# Substitutions in a minibinder against a Knr4/Smi1-like protein

The target is a Knr4/Smi1-like domain-containing protein from Nannocystis.

Target sequence: MDYDLADAVAKLKDIFTRRDIPTRFGKAPPAVVDELRNTLRIPSRYRAFLQEADPVDVETVTPTERVRLIPSDRLAVEQRIGEDGWQKNWVVIARSTLRGDLYFLDISRLDAEGDCPVFSVTTGAHSYQPALHASSFEQFLRILATNMEAAA

Starting binder sequence: SRRPALSPYEREYERLAERVLRDPALFNFIIRKLQEEYGASEPTIERYSPDDFLLRFRRGGRAIPLNNYQFMKEAQRILAELQ

Here is the predicted structure of the unmutated complex.
């Protein structure tokens, strides 16, 4: 995991600890990550995140939002590939347990760090209307931490 | 640090941001609508750059944070409701 991603993860872990919120991070087995790379084409930075900080039981909480990060062993079953209006390059990585939103990486927008922007969509609508939520997965983690900090 | 071509959804964000952030009356109108919806006082604004900021709406002892991306999503909804 590169320094900037590791720092984002550390800051997120720190806010959970300071707020005494139970969480569990694990490490996805290399074989699981290799399968996800082959089937979902998940980008290298997100693969490193799963290998070193798999969000086994991680949910952030603010007054208006609850965001659950999808662990590696649930990632495949949480995808929407094949649904009307769902594009093949959208990989779901988190969901709102309060609002019914999904958060996804657009893997067609890979940057030099091996990272991708994050978008949100609301489930249950006629068509998906993606809204830009973070410029990268690293930024998405920083936003989660910042929002929890700001809401305290 | 190559920047690939923007998706249509990233371009839509840029168009909305240009419209809203360059018009103080429109920006403040969106703020007031959110204050009403949240039942909150006037927010504080933490700016890191013209396009990178964090709003904090306060309701009692709680803060409702919205960064620029979240704010723009709400702005799009509010503006759509005016039509």
């Amino acid at each position: 995991m590169d320094y900037d991603l590791a720092d984002a993860v550390a800051k997120l872990k720190d806010i959970f600890t300071r707020r005494d919120i139970p969480t569990r991070f694990g490490k996805a087995p290399p074989a699981v990550v290799d399968e996800l790379r082959n089937t979902l084409r998940i980008p290298s930075r997100y693969r490193a995140f799963l290998q070193e900080a798999d969000p086994v039981d991680v949910e952030t909480v603010t007054p208006t939002e609850r965001v659950r990060l999808i662990p590696s062993d649930r990632l495949a079953v949480e995808q929407r590939i094949g649904e009307d209006g769902w594009q093949k390059n959208w990989v779901v990585i988190a969901r709102s347990t309060l609002r019914g939103d999904l958060y996804f990486l657009d893997i067609s927008r890979l940057d030099a760090e091996g990272d991708c922007p994050v978008f949100s969509v609301t489930t249950g609508a006629h068509s998906y209307q993606p809204a830009l939520h973070a410029s990268s997965f690293e930024q998405f983690l920083r936003i989660l931490a910042t929002n929890m900090e700001a809401a305290a | 640090s190559r920047r690939p071509a923007l998706s249509p959804y990233e371009r839509e964000y840029e168009r909305l941001a240009e419209r809203v952030l360059r018009d103080p009356a429109l920006f403040n109108f969106i703020i007031r609508k959110l204050q009403e919806e949240y039942g909150a006082s006037e927010p504080t604004i933490e700016r890191y750059s013209p396009d990178d900021f964090l709003l904090r709406f306060r309701r009692g002892g709680r803060a409702i944070p919205l960064n620029n991306y979240q704010f723009m999503k709400e702005a799009q909804r509010i503006l759509a409701e005016l039509q």

All structures and outcomes described here come from computation, not from binding experiments.

## Helix 3 and the neighboring strand

Y69Q, in binder helix 3, sharply lowers predicted affinity relative to the parent sequence. The tyrosine rests against target L132, H133, A134 and I143, whereas the mutant cannot be placed reliably. Polar glutamine is probably a poor replacement for a ring on this largely nonpolar patch.

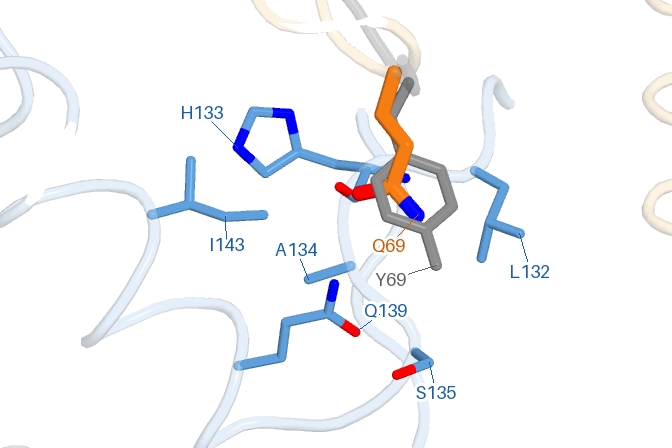
Y69Q near target L132, H133, A134 and I143, with the old side chain in gray, the new one in orange and target residues in blue. In every panel, a dashed line is a polar contact in that particular model; some don't hold up in repeat predictions, and the text doesn't count them.

A63E, in binder strand 3, is computed to be strongly unfavorable. Alanine sits against target A151, while glutamate only grazes target P63, A150 and A151. These nonpolar neighbors offer nothing to compensate a carboxylate, which may explain the loss.

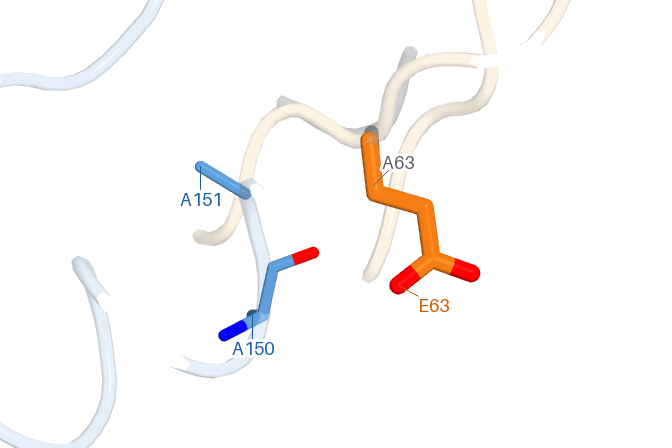
A63E beside target A150 and A151.

The predicted effect of Q70K, in helix 3, is strongly negative. Glutamine makes only marginal contact with target H133 and N147, and the mutant's binding mode is uncertain. So little contact explains little, though a long cationic side chain may fit poorly here.

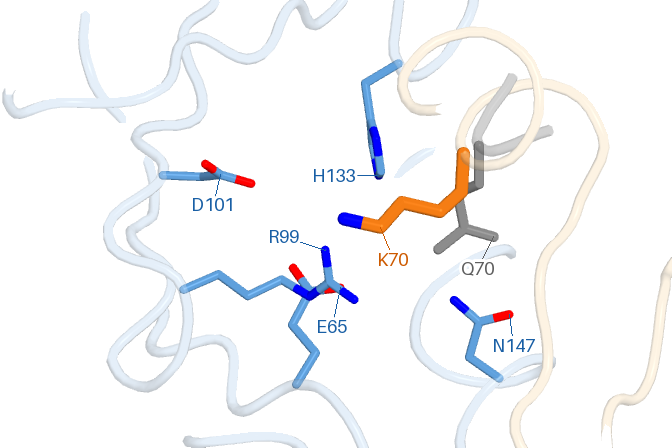
Q70K with target E65, R99, D101, H133 and N147.

With Y69M, predicted affinity is much lower. No dependable pose replaces the tyrosine's contacts with target L132, H133, A134 and I143. Methionine is nonpolar but flexible, suggesting that hydrophobicity alone cannot stand in for a flat, rigid ring.

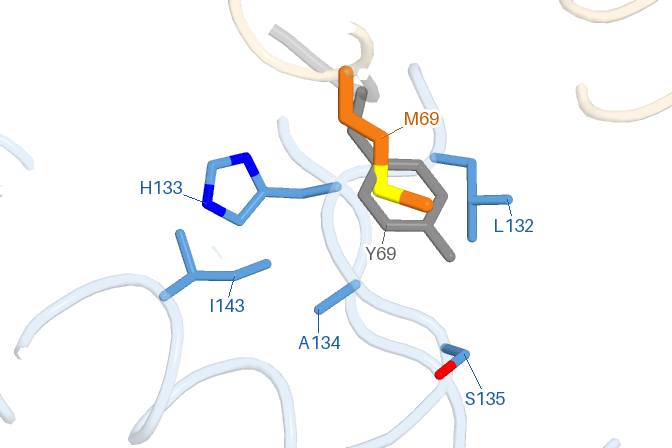
Y69M near target L132, H133, A134 and I143.

Y69F increases predicted affinity. Phenylalanine keeps all the tyrosine's partners and also reaches target Q139. The ring appears to be what matters, and the hydroxyl may be costly to bury. This mutant becomes the parent sequence.

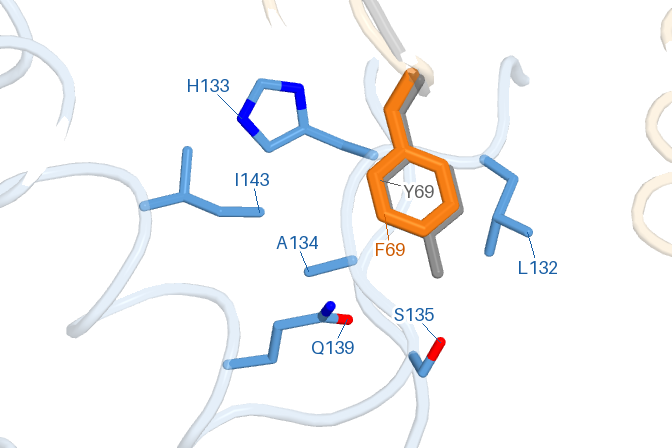
Y69F among target L132, H133, A134, Q139 and I143.

## The strands and helices 2 and 3

For R56Y, in binder strand 2, predicted affinity decreases steeply. Both side chains contact target A150, but the surroundings change: binder N67 gains contact with target I143, binder F69 loses it, and binder A63 and P65 leave target A151. The stiff ring may shift how the binder sits.

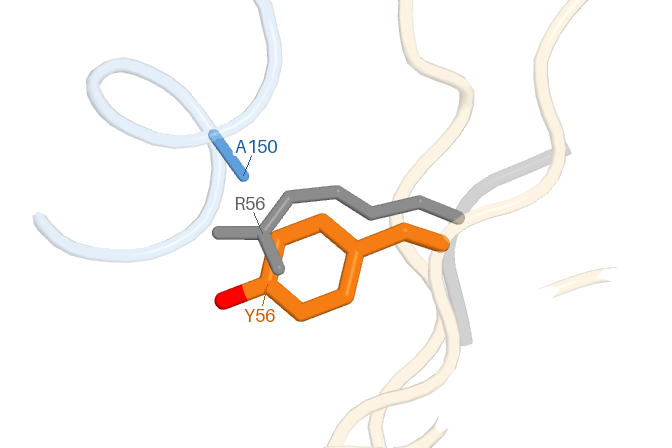
R56Y beside target A150.

K33R and Q70S together are computed to be favorable. Binder position 33, in helix 2, has no lasting target contact as either residue. Serine at 70 gives up the hydrogen bond that glutamine makes to target N147 in the current parent sequence and only brushes target H133, while binder P65 loses target A150. These contacts do not explain the gain, and neither substitution can be credited alone. Both are carried forward.

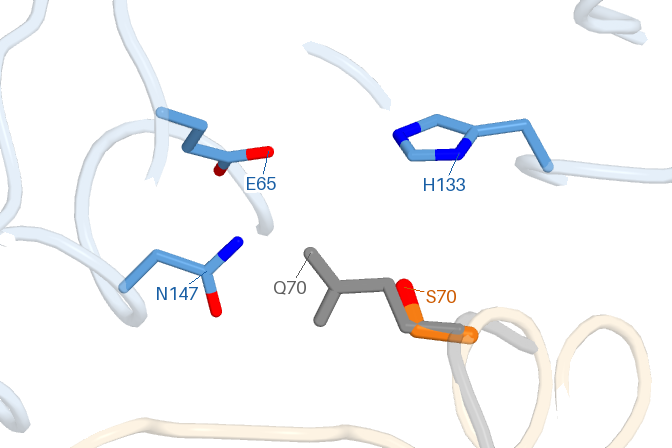
Q70S near target E65, H133 and N147.

N67T, in strand 3, has a large negative predicted effect. Threonine lies against target I143, which asparagine only skims, and binder P65 regains target A150. However, binder E10 no longer packs closely with target R109. A local gain may therefore come at a cost elsewhere.

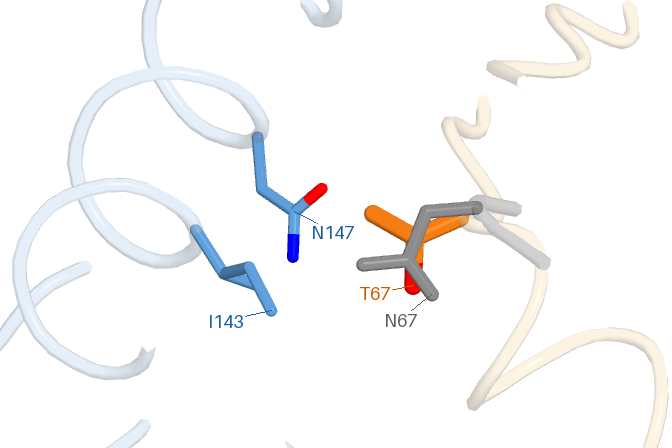
N67T near target I143 and N147.

## Helix 1 and the polar contacts

Predicted affinity is far lower with Y9V and K73Y, and the complex is poorly defined. In the parent sequence, Y9 of binder helix 1 covers target W90, F119 and P130. K73 of helix 3, though close to the like-charged target R99, forms a salt bridge with target D101, hydrogen-bonds to S120 and contacts A131. Valine has less reach and tyrosine lacks the charge, so either could be responsible.

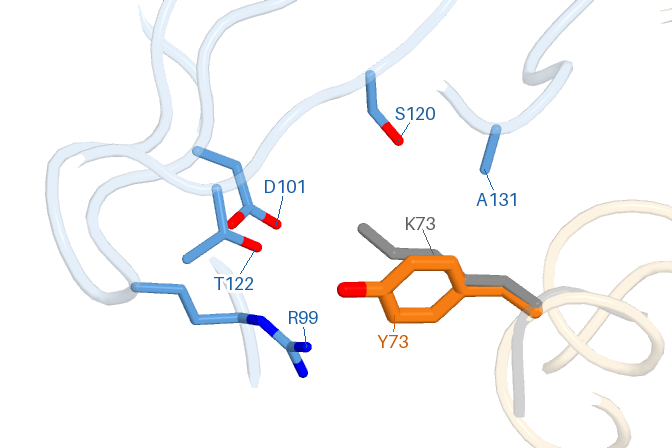
K73Y overlaid on the parent pose, with target R99, D101, S120 and A131.

The combination of E10D and A63Y is computed to be highly unfavorable and yields no trustworthy pose. Binder E10, in helix 1, forms a salt bridge with target R109 and lies against F119, while binder A63 meets target A151. Aspartate may be too short, or tyrosine too bulky.

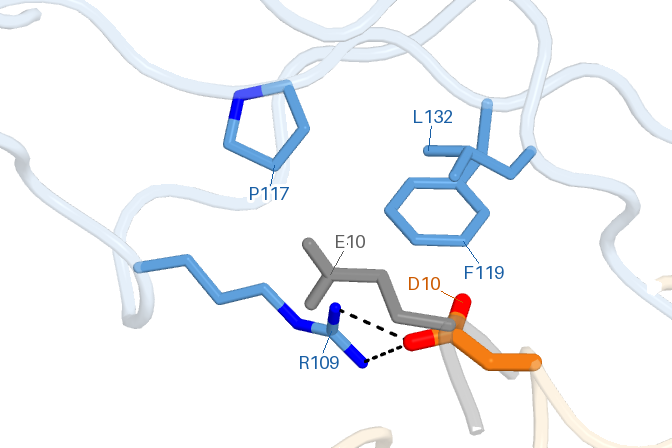
E10D near target R109, P117, F119 and L132.

With K73R and Q76R, both in helix 3, predicted affinity is higher. R73 retains the lysine's interactions, including its proximity to target R99, and adds a hydrogen bond to target T122. Q76 has no persistent contact, but R76 rests on target Q129 and hydrogen-bonds to the backbone of Q129 and P130. Binder P65 also gains target T62. Arginine's reach and multiple donors plausibly help, although the two contributions cannot be separated. Both substitutions join the parent sequence.

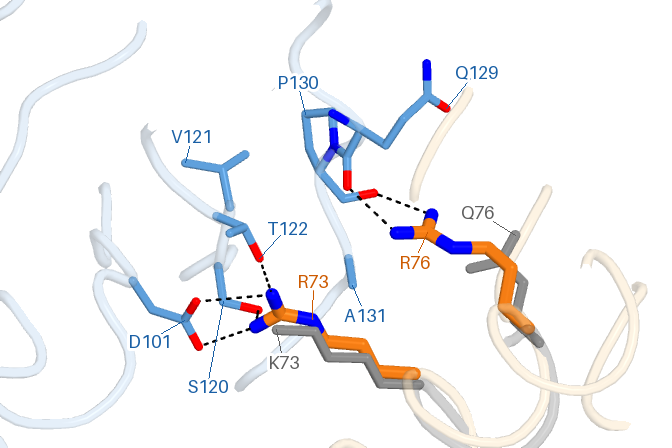
K73R and Q76R with target D101, S120, T122, Q129, P130 and A131.

## The N-terminal region and strand 3

A5N and S7D, in the binder's N-terminal loop, greatly decrease predicted affinity. A5 lightly touches target R109 and S7 sits against it, but the mutant has no reliable placement. Aspartate might be expected to suit an arginine, yet nearby target D106 could repel it, and the asparagine may also contribute.

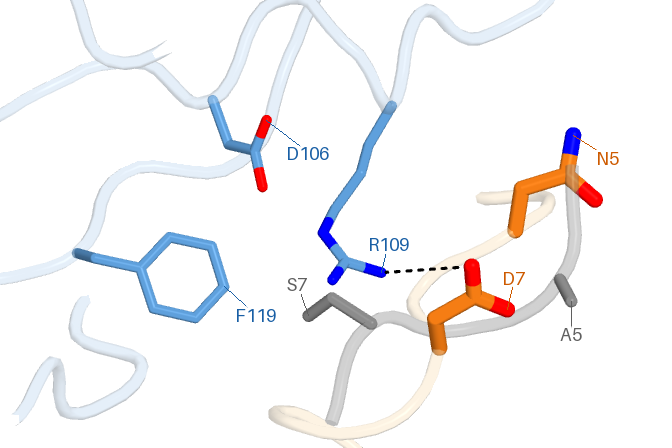
A5N and S7D near target D106, R109 and F119.

The predicted effect of R62T with P65S, both in strand 3, is strongly negative, and the pose becomes uncertain. Binder R62 leans on target P63, and binder P65 nestles against target T62, N147 and A151. The smaller polar replacements offer less packing surface, and serine also removes proline's backbone constraint.

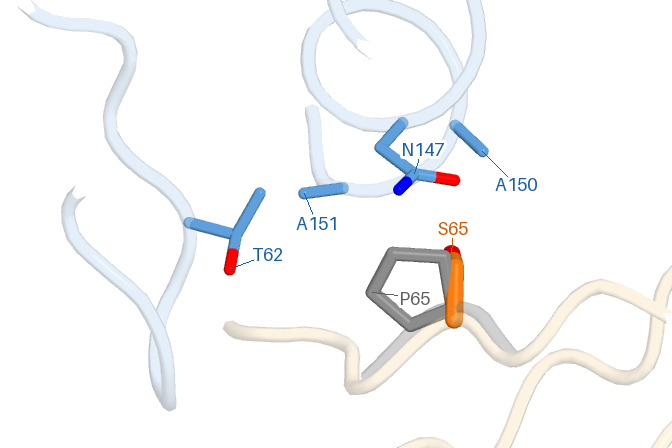
P65S overlaid on the parent pose, with target T62, N147, A150 and A151.

S7R alone makes predicted affinity much lower. Serine adjoins target R109, whereas the mutant finds no well-defined position. Crowding and repulsion between the arginines are plausible causes. With the aspartate-containing mutant, this suggests a preference for a small, neutral residue.

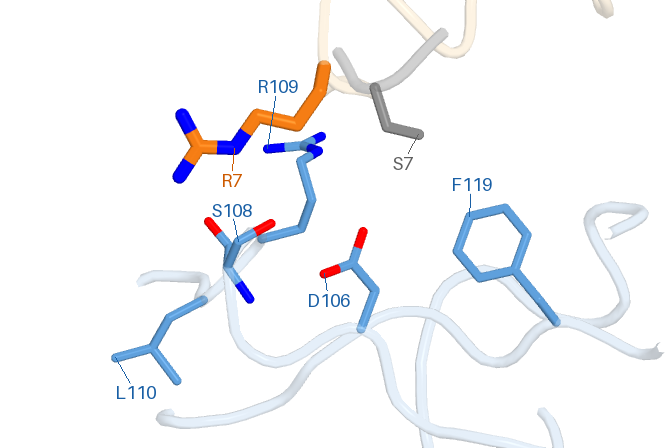
S7R overlaid on the parent pose, with target D106, S108, R109 and F119.

E10I with P65H is computed to be very unfavorable, leaving the binding mode unresolved. Binder E10 now contacts target L132 as well as R109 and F119, and isoleucine cannot maintain its salt bridge. Histidine may be too large for the proline's place beside target T62, N147 and A151.

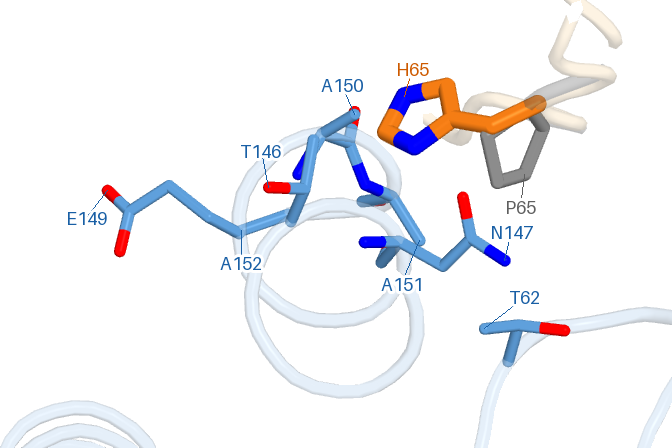
P65H overlaid on the parent pose, with target T62, N147, A150 and A151.

## The faces of helix 3 and strand 3

Predicted affinity decreases sharply with F69Q. Phenylalanine spans target L132, H133, A134, Q139 and I143, and without it no credible pose emerges. As with Y69Q, the result points to a need for an aromatic ring.

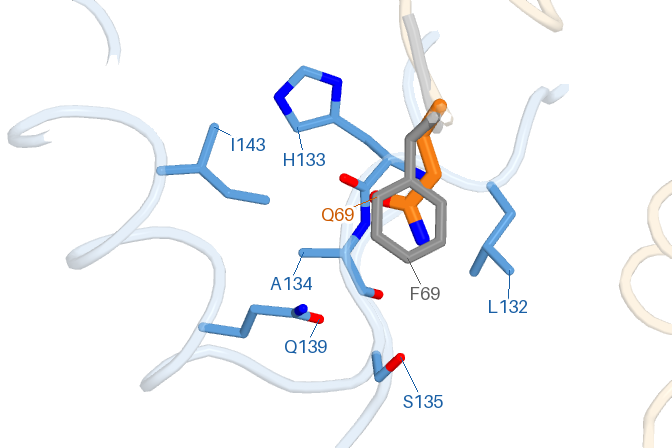
F69Q overlaid on the parent pose, with target L132, H133, A134, Q139 and I143.

R62P and E74W have a large negative predicted effect, and the mutant is not placed with confidence. Binder R62 contacts target P63, while E74, in helix 3, forms a salt bridge with target R99. Proline could distort the strand, and tryptophan cannot supply the charge.

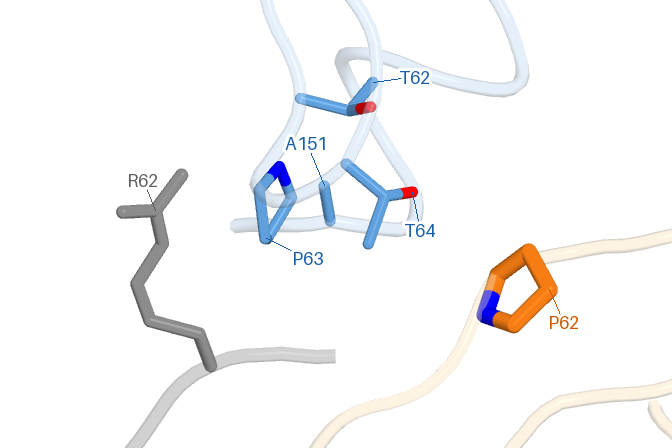
R62P overlaid on the parent pose, with target T62, P63, T64 and A151.

With I64S and R73H, predicted affinity is far lower and the arrangement of the complex is unclear. Binder I64, in strand 3, lies over target P63 and T64, a surface serine would cover poorly. Histidine, shorter and mostly neutral, is unlikely to reproduce the arginine's bonds to target D101, S120 and T122. Either loss could account for the result.

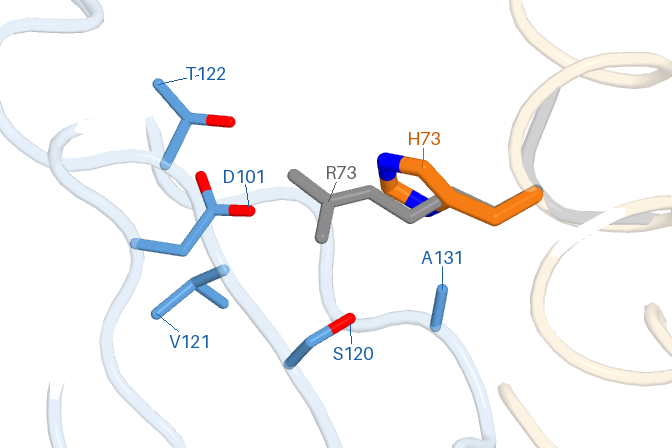
R73H overlaid on the parent pose, with target D101, S120, T122 and A131.

## What the target surface favors

The best design carries K33R, Y69F, Q70S, K73R and Q76R. Its interface is confidently modelled, and its predicted affinity is much higher than that of the starting binder.

Final binder sequence: SRRPALSPYEREYERLAERVLRDPALFNFIIRRLQEEYGASEPTIERYSPDDFLLRFRRGGRAIPLNNFSFMREARRILAELQ

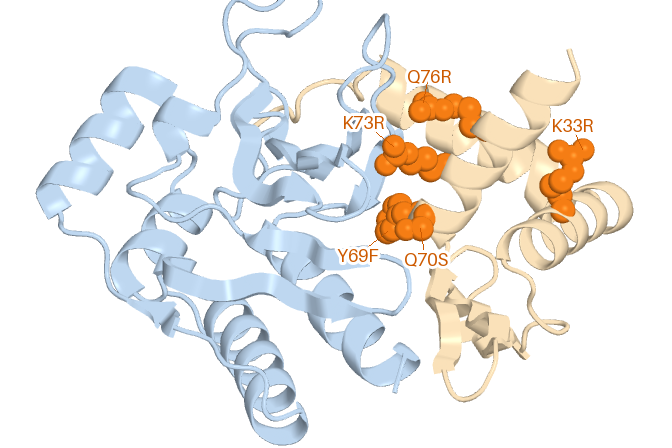
The final complex, with the target in pale blue, the binder in pale orange and the side chains that differ from the start as orange spheres.

The predictions most clearly favor an aromatic ring at binder position 69, preferably phenylalanine, against target L132, H133, A134, Q139 and I143. Binder Y9 and Y13 add aromatic contacts with target F119, P130 and L132. In strand 3, the models favor a small A63 against target A151, with nonpolar I64 and P65 alongside.

Around this packing, the predictions favor long charged side chains: binder E10 for target R109, E74 for target R99, R73 for target D101, S120 and T122, and R76 for the target backbone at Q129 and P130. This evidence, like that for Y9, I64, P65 and S70, comes from paired substitutions and is less specific.

Single substitutions argue against glutamine or methionine at binder position 69, arginine at 7, tyrosine at 56, glutamate at 63, threonine at 67 and lysine at 70.